# Reshaping a nanobody against a Streptomyces DUF6262 family protein

Our target was a DUF6262 family protein from Streptomyces, possibly just one domain of it. The site was a largely helical surface mixing acidic side chains with hydrophobic patches.

Target sequence: MSTRAGRRGPGGSGSDPARNRHEYTRAKAIQALHEIDAAGMAVTFDAVARAADVSRSWLYTQPDLRAEIERLQAEQQRASADPVPALQQAL

Starting binder, a 117-residue nanobody: DVQLVESGGGVVQPGGSLRLSCVASGYPVSSLWMGWYRQAPGKEREKVAHIRPDGSTYYADSAKGRFTISRDESKNTVYLQMNSLRPEDTAAYYCRASPPSSIPYYWGQGTLVTVSS

Folding the sequences together gives this model.
Amino acid sequence: MSTRAGRRGPGGSGSDPARNRHEYTRAKAIQALHEIDAAGMAVTFDAVARAADVSRSWLYTQPDLRAEIERLQAEQQRASADPVPALQQAL
Amino acid sequence: DVQLVESGGGVVQPGGSLRLSCVASGYPVSSLWMGWYRQAPGKEREKVAHIRPDGSTYYADSAKGRFTISRDESKNTVYLQMNSLRPEDTAAYYCRASPPSSIPYYWGQGTLVTVSS
Repeated sequence: MSTRAGRRGPGGSGSDPARNRHEYTRAKAIQALHEIDAAGMAVTFDAVARAADVSRSWLYTQPDLRAEIERLQAEQQRASADPVPALQQAL
Repeated sequence: DVQLVESGGGVVQPGGSLRLSCVASGYPVSSLWMGWYRQAPGKEREKVAHIRPDGSTYYADSAKGRFTISRDESKNTVYLQMNSLRPEDTAAYYCRASPPSSIPYYWGQGTLVTVSS
């Protein structure tokens, strides 16, 4: 995956205040995701939304945030990368 | 892109110590959200320790008082010093990182730690 996600920020001359609030809101959500994860808490849509002071609906409109939250939830729910004893859902 | 390479795993007796290393490339470790995770056989992957860009740390209850996360900016490396090891610490250990402007997390391939008599 490319690290070129560090784009030339969308900020620029002539920006309107609504665009600036949107960028700030996204930055809060990304920070909240990192903080929740760094604190050892479960990564959920509710936790991120609450910490960033946004709605879950807003998070769903952010494709990259939505995908990452879903991916982290799935990793937390399932062992995936390392071999375990050859048992599927034995329980 | 951030690349992570773990090392330092091995077999050790209970009560022993190991130091894991995670060498990062593509981004300075002082700017990364970095952590150590582990996955024991039959269990979910769990967070062990984390270091924030500002240097503050977090430890899971199972690691507190026994494990220390640190970094060496000159070698672009994060360490996990594991002391007083127990059989339940047996797991594959993974380094994970995210730059502050990036949402996708990057994972190393892991290093195996076995604690057994």

All structures and binding effects here came from prediction, not laboratory measurement. Numbering runs sequentially along each chain, without an antibody scheme. Mutations were always in the binder, and each mutant was built on the running best, initially the starting design.

## 1. p.Pro100Leu

We began in CDR3, where Pro100 only grazed the target's Ile30 and His34. The mutant was predicted to lose affinity. It could not be placed reliably on the target, perhaps because proline's ring had helped hold the loop in shape.

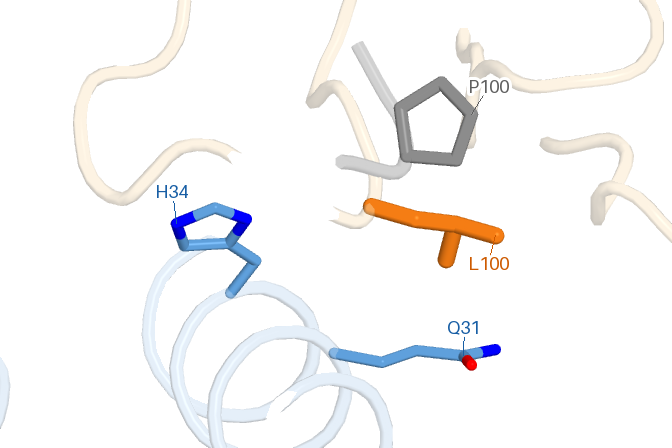
p.Pro100Leu near Gln31 and His34, with the old side chain gray, the new one orange and target residues blue. Throughout, dashed lines are the polar contacts of just the one model drawn; some don't hold up in repeat predictions, and the text doesn't count them.

## 2. p.Tyr105His

Tyr105, also in CDR3, hydrogen-bonded to the target's His34 and lay against both it and Glu68. Should histidine be adopted, the prediction ran, the target would be held more weakly. No dependable complex emerged; the smaller, more polar ring probably covered this surface less well.

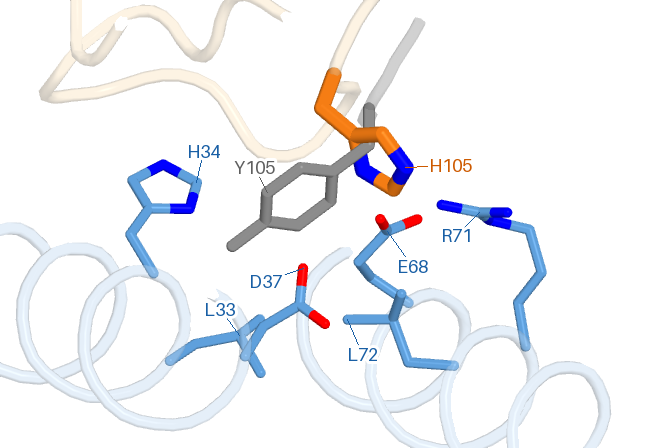
p.Tyr105His beside target His34, Asp37, Glu68 and Leu72.

## 3. p.Trp33Ser/p.Tyr58Leu/p.Pro100Thr

Trp33 in CDR1 covered the target's Gln31, His34, Glu35 and Ala38. Tyr58 in CDR2 rested on Ala39 and Gly40, while Pro100 brushed Ile30 and His34. The mutant's predicted affinity came out behind the running best. Its placement was uncertain. Removing two aromatic faces was a plausible cause, though no single mutation could be blamed.

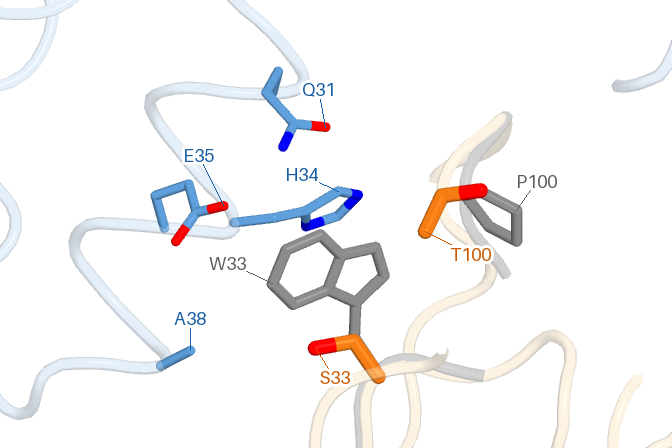
p.Trp33Ser/p.Pro100Thr laid onto the earlier pose, near target Gln31, His34, Glu35 and Ala38.

## 4. p.Arg96Phe

At the base of CDR3, Arg96 formed a salt bridge with the target's Asp37. With phenylalanine there, predicted binding deteriorated. The binding mode was unresolved, but a neutral ring cannot stand in for a positive charge, so Asp37 had presumably lost a useful partner.

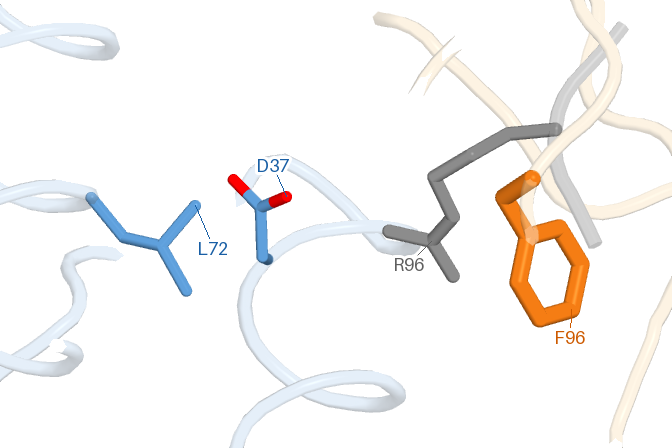
p.Arg96Phe with target Asp37 and Leu72.

## 5. p.Ser98Asp

Ser98 in CDR3 made only slight contact with the target's His34. Applied to the running best, aspartate disfavored binding in the model. No trustworthy arrangement was found. A carboxylate is costly to shield from water, and may have been unwelcome so near an acidic surface.

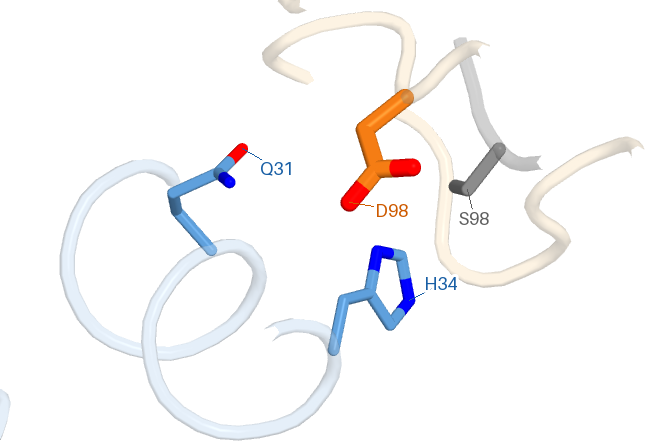
p.Ser98Asp near target Gln31 and His34.

## 6. p.Ser98Ala

Here we met the same Ser98, at the edge of the target's His34. Provided alanine was present, the binder's hold was predicted to tighten greatly, and this became the running best. The binder shifted, yet Ala98 still only skimmed His34, so its contacts did not explain the gain. Possibly a small nonpolar group suited the spot better than either serine or aspartate.

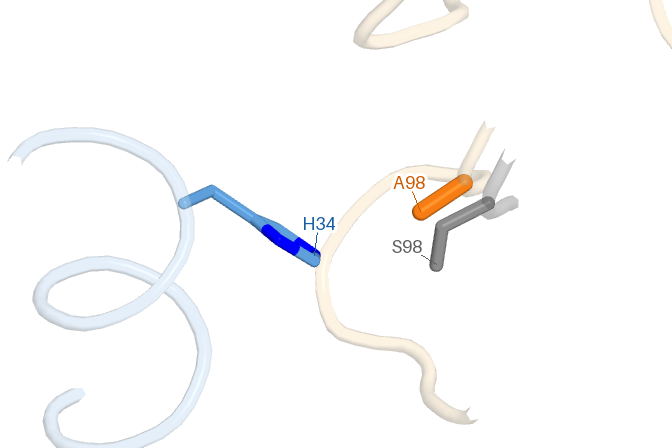
p.Ser98Ala beside target His34.

## 7. p.Ala98Pro/p.Pro104Ser/p.Tyr105Leu

Ala98 grazed the target's His34, and Pro104 grazed Glu68. Tyr105 lay against His34, Glu68 and Leu72, hydrogen-bonding to His34 and, through its backbone, Glu68. This mutant was expected to lose a great deal of affinity. It had no credible placement. Relocating a proline could have distorted CDR3, while leucine lacked tyrosine's ring and hydroxyl.

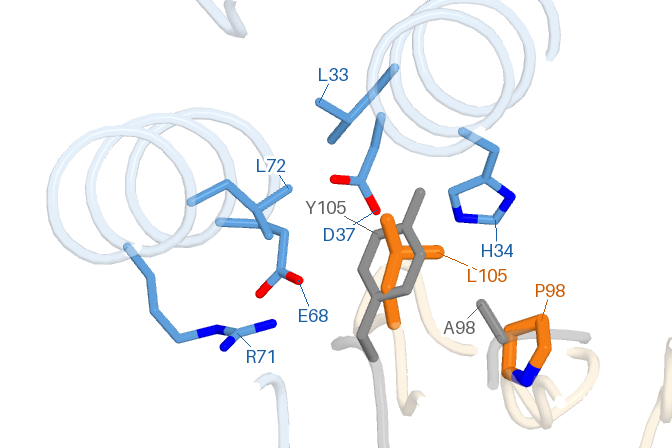
p.Tyr105Leu/p.Ala98Pro near target His34, Asp37, Glu68 and Leu72.

## 8. p.Tyr58Phe/p.Pro99Thr/p.Ser102Ala

Tyr58 rested on the target's Ala39 and Gly40, while the backbones of Pro99 and Ser102 in CDR3 hydrogen-bonded to His34. With these mutations adopted, the target was predicted to be held more weakly.

Phe58 and Ala102 kept their predecessors' contacts, but Thr99 merely brushed Ile30 and His34. As the binder moved, Trp33 gained a hydrogen bond to Glu35, and Tyr105 lost its backbone bond to Glu68. These mixed changes pointed to no clear cause.

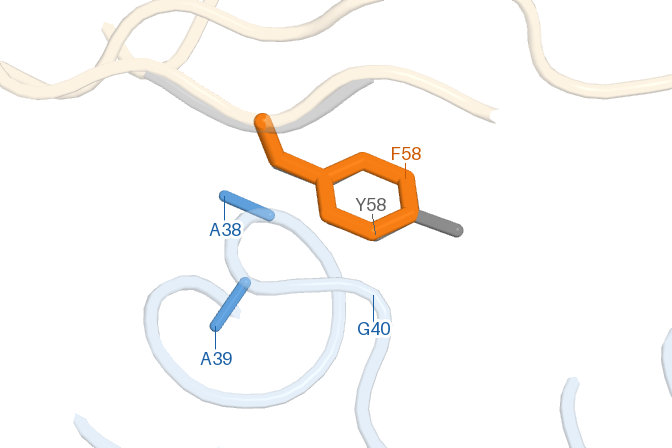
p.Tyr58Phe by target Ala38, Ala39 and Gly40, with the old binder laid onto the new pose.

## 9. p.Ser102Gly

Ser102 hydrogen-bonded to the target's His34 through its backbone. The glycine mutant's computed affinity came out far behind the running best. No reliable complex formed in the model. Alanine had preserved that bond, which suggested that the trouble was glycine's flexibility more than the missing hydroxyl.

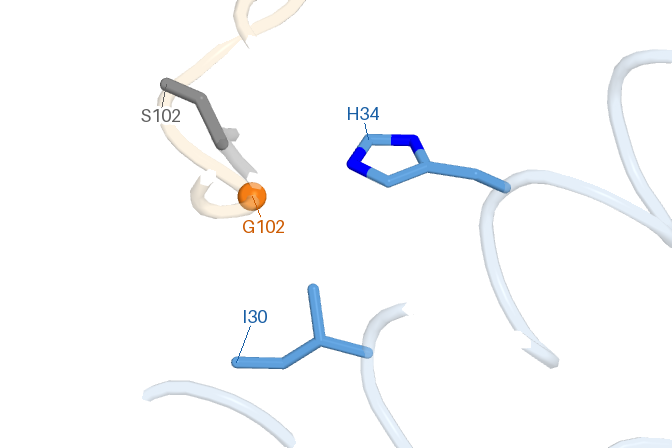
p.Ser102Gly near target Ile30 and His34.

## 10. p.Trp33Phe/p.Arg52Thr/p.Ile103Leu

Trp33 covered the target's His34, Glu35 and Ala38. Arg52 in CDR2 formed a salt bridge with Glu35 and touched Ala38, and Ile103 in CDR3 nestled among Ile30, Asp64, Leu65 and Glu68. Predicted binding improved, giving us a new running best.

In a shifted pose, Phe33 covered Gln31, His34 and Glu35, Leu103 kept the same neighbors, and Ala98 settled against His34. Thr52 hardly reached the target, so that salt bridge was dispensable here. A better overall fit seemed likely, though the mutations shared the credit.

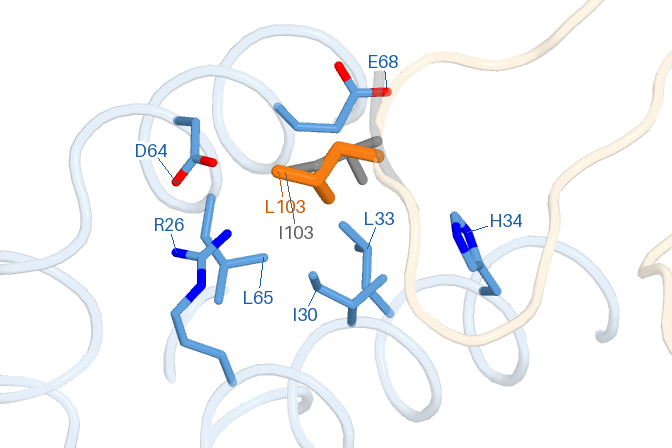
p.Ile103Leu among target Ile30, Leu33, Asp64, Leu65 and Glu68.

## 11. p.Ser101Tyr/p.Ser102Asp/p.Tyr105Glu

Ser101 in CDR3 touched the target's Ala27, and Ser102 kept its backbone bond to His34. Tyr105 now hydrogen-bonded to His34 and Asp37 and lay against His34 and Leu72. Applied together, the mutations strongly disfavored predicted binding. The pose was left undetermined. Added negative charges near the target's Asp37 and Glu68 may have been repelled, and a ring was lost at 105.

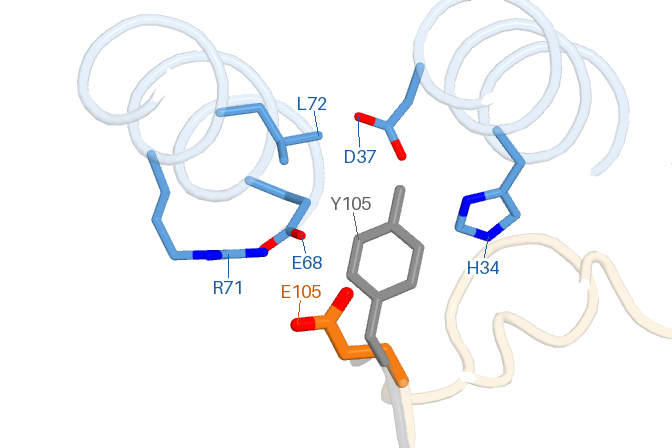
p.Tyr105Glu laid onto the earlier pose, near target His34, Asp37, Glu68 and Arg71.

## 12. p.Phe33Asn

Phe33 lay across the target's Gln31, His34 and Glu35. With asparagine present, the binder's hold was expected to loosen sharply. The model found no convincing placement. Although these target residues were polar, they apparently offered a surface better matched by a broad ring than a short amide.

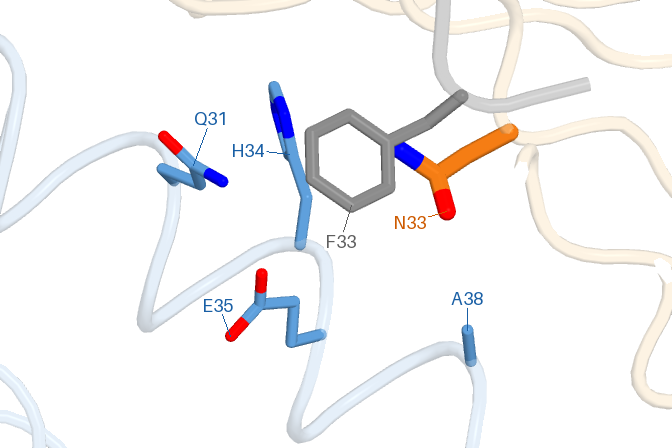
p.Phe33Asn facing target Gln31, His34, Glu35 and Ala38.

## 13. p.Asp54Ser/p.Pro99Arg/p.Pro104Ile

Neither Asp54 in CDR2 nor Pro104 had a lasting target contact, while Pro99's backbone hydrogen-bonded to the target's His34. The mutant was predicted to gain affinity, and it became the running best.

Ser54 and Ile104 stayed clear of the target, and Arg99 only brushed His34. However, the binder's Pro100 now lay against Gln31, and Tyr105 exchanged its hydrogen bond to His34 for one to Glu68. The benefit may have been indirect, through loop shape or a more positive charge facing an acidic site.

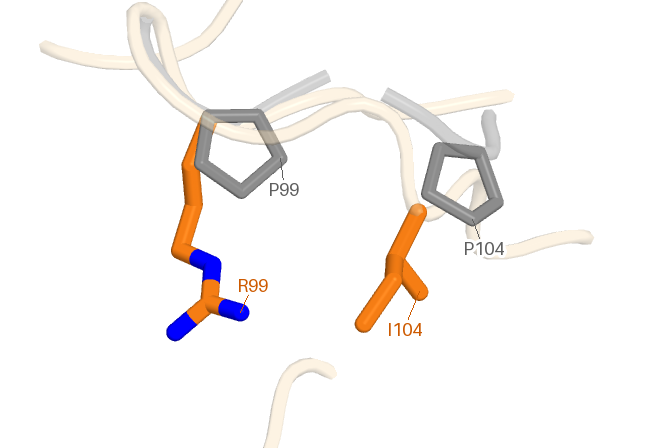
p.Pro99Arg/p.Pro104Ile, with no target residue close enough to be drawn.

## 14. p.Phe33Gln/p.His50Ser/p.Leu103Thr

Phe33 covered the target's Gln31, His34 and Glu35, His50 in CDR2 rested on Ala38, and Leu103 sat among Ile30, Asp64, Leu65 and Glu68. Should these mutations be adopted, the model indicated, the target would be held far more weakly. No position could be assigned with confidence. Each replacement was smaller and polar, probably eroding packing across the interface.

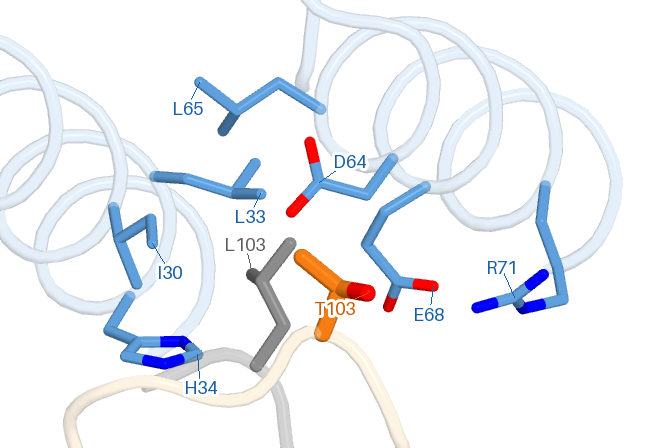
p.Leu103Thr among target Ile30, Asp64, Leu65 and Glu68.

## 15. p.Pro100Ile/p.Ser102Gln/p.Leu103Phe

Pro100 lay against the target's Gln31, with a hydrogen bond joining their backbones. Ser102's backbone bonded to His34, and Leu103 occupied the patch around Ile30 and Leu65. Predicted affinity came out far behind the running best.

The binder shifted, Ile100 met Ile30 and His34 instead, and Gln102 lost steady contact. Phe103 kept leucine's neighbors and added His34, but the framework's Glu44 lost a salt bridge with the target's Arg78. Extra bulk apparently failed to repay the lost polar interactions.

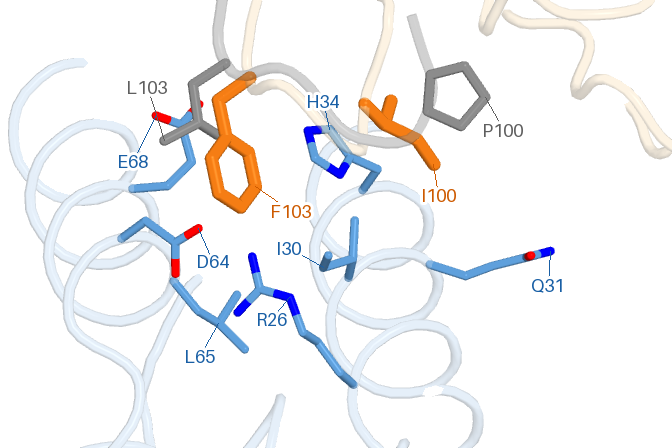
p.Leu103Phe/p.Pro100Ile near target Ile30, Gln31, His34 and Leu65, with the old binder laid onto the new pose.

## 16. p.Ala98Leu/p.Ser101Trp/p.Ser102Asn

Ala98 rested on the target's His34, Ser101 touched Ala27, and Ser102's backbone bonded to His34. Relative to the running best, modelled binding deteriorated severely.

Leu98 and Asn102 retained their His34 contacts, but Trp101 left Ala27 and scarcely reached Ile30. The binder's Tyr105 also stopped packing against His34, although His50 gained a hydrogen bond to Ala38's backbone. Three larger side chains may have crowded the loop.

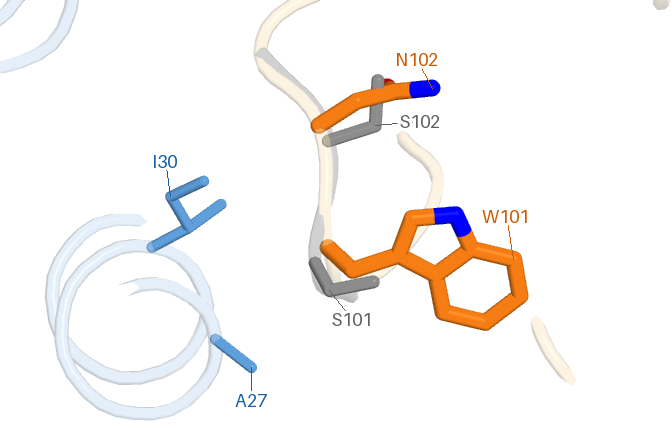
p.Ser101Trp/p.Ser102Asn near target Ala27 and Ile30.

## 17. p.Thr52Ser/p.Tyr58Trp/p.Arg99Ile

Thr52 skimmed the target's Glu35 and Ala38, Tyr58 covered Ala38 and Ala39, and Arg99 brushed His34. The combination was predicted to be roughly binding-neutral, and the running best stayed.

Ser52 lost steady contact, Trp58 covered Ala39 and Gly40, and the binder's Phe33 picked up Ala38. Ile99 touched His34 as lightly as arginine had. These positions seemed tolerant, and arginine's charge did not look essential.

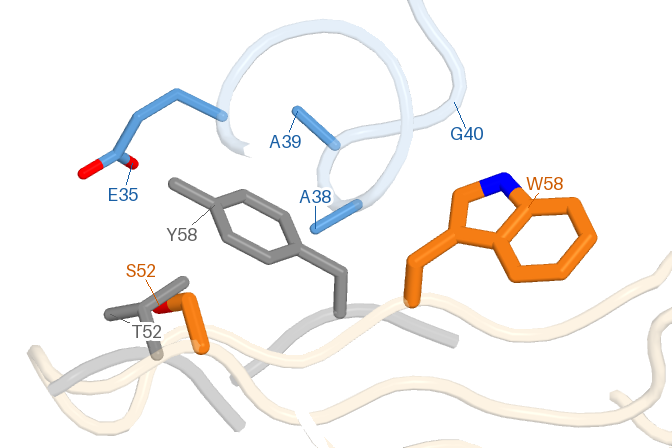
p.Tyr58Trp/p.Thr52Ser near target Glu35, Ala38, Ala39 and Gly40.

## 18. p.His50Trp/p.Tyr58Leu/p.Arg99His

His50 rested on the target's Ala38, Tyr58 on Ala38 and Ala39, and Arg99 grazed His34. Provided these mutations were present, the hold was predicted to loosen.

Trp50 added a hydrogen bond to Ala38's backbone, His99's backbone bonded to His34, and Leu58 kept only Ala39. However, Arg96 lost its salt bridge to Asp37 and approached the target's like-charged Arg71. The framework's Lys47 also lost its bond to Asp37's backbone. Disturbing that anchor probably outweighed the new bonds.

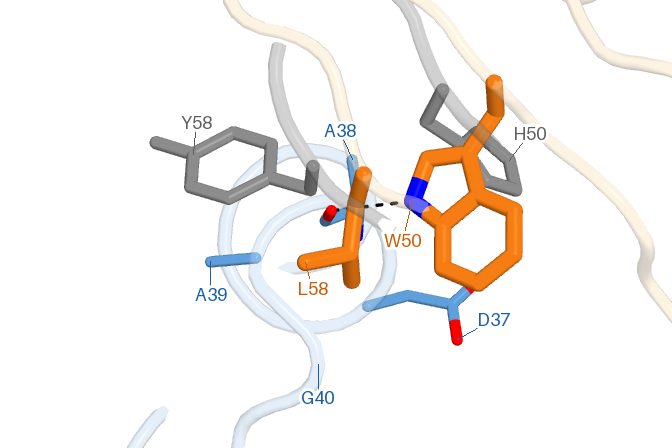
p.Tyr58Leu/p.His50Trp beside target Asp37, Ala38, Ala39 and Gly40.

## 19. p.Phe33Arg/p.Tyr58Val/p.Tyr105His

Phe33 covered the target's Gln31, His34 and Glu35, and Tyr58 covered Ala38 and Ala39. Tyr105 lay against His34 and Glu68, hydrogen-bonding to the latter. The mutant was expected to lose much of its affinity. It could not be positioned reliably. Any attraction between Arg33 and Glu35 presumably fell short of replacing the aromatic packing.

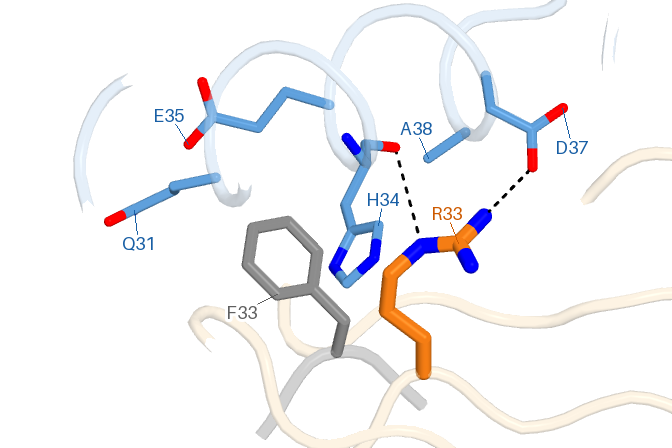
p.Phe33Arg facing target Gln31, His34, Glu35 and Asp37.

## What the predictions favored

The overall best was mutant 13, carrying p.Trp33Phe/p.Arg52Thr/p.Asp54Ser/p.Ser98Ala/p.Pro99Arg/p.Ile103Leu/p.Pro104Ile. It was predicted to bind far better than the start, with a confidently modelled interface.

Final sequence: DVQLVESGGGVVQPGGSLRLSCVASGYPVSSLFMGWYRQAPGKEREKVAHITPSGSTYYADSAKGRFTISRDESKNTVYLQMNSLRPEDTAAYYCRAARPSSLIYYWGQGTLVTVSS

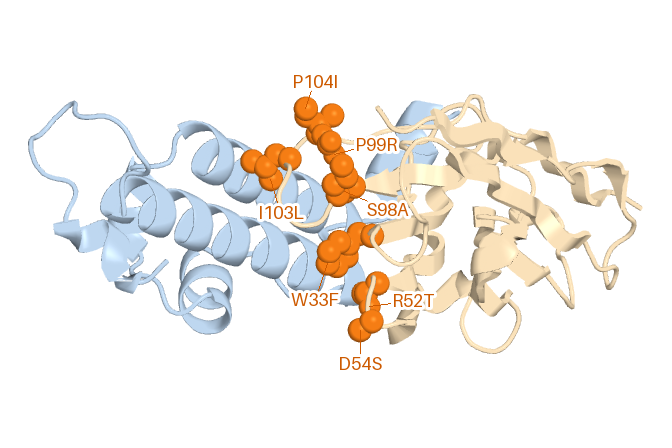
The whole final complex, with the target pale blue, the binder pale orange and side chains differing from the start as orange spheres.

So what did this target want? The predictions favored surrounding its His34 with aromatic rings at binder positions 33 and 105, a small alanine at 98 and a backbone hydrogen bond from Ser102. They favored positive partners for its Asp37, supplied by Lys47 and Arg96, and an aliphatic side chain at 103 against its Ile30 and Leu65.

Around that core, the preferred design kept Pro100 against the target's Gln31, a small Ser101 against Ala27, His50 and an aromatic residue at 58 over Ala38 and Ala39, and Glu44 paired with Arg78. Binder positions 52, 54, 99 and 104 appeared freer, though they were only changed in combinations.

The predictions argued against polar replacements for the ring at 33, losing Tyr105 or Arg96, glycine at 102, and acidic or bulky additions to CDR3 near the target's His34.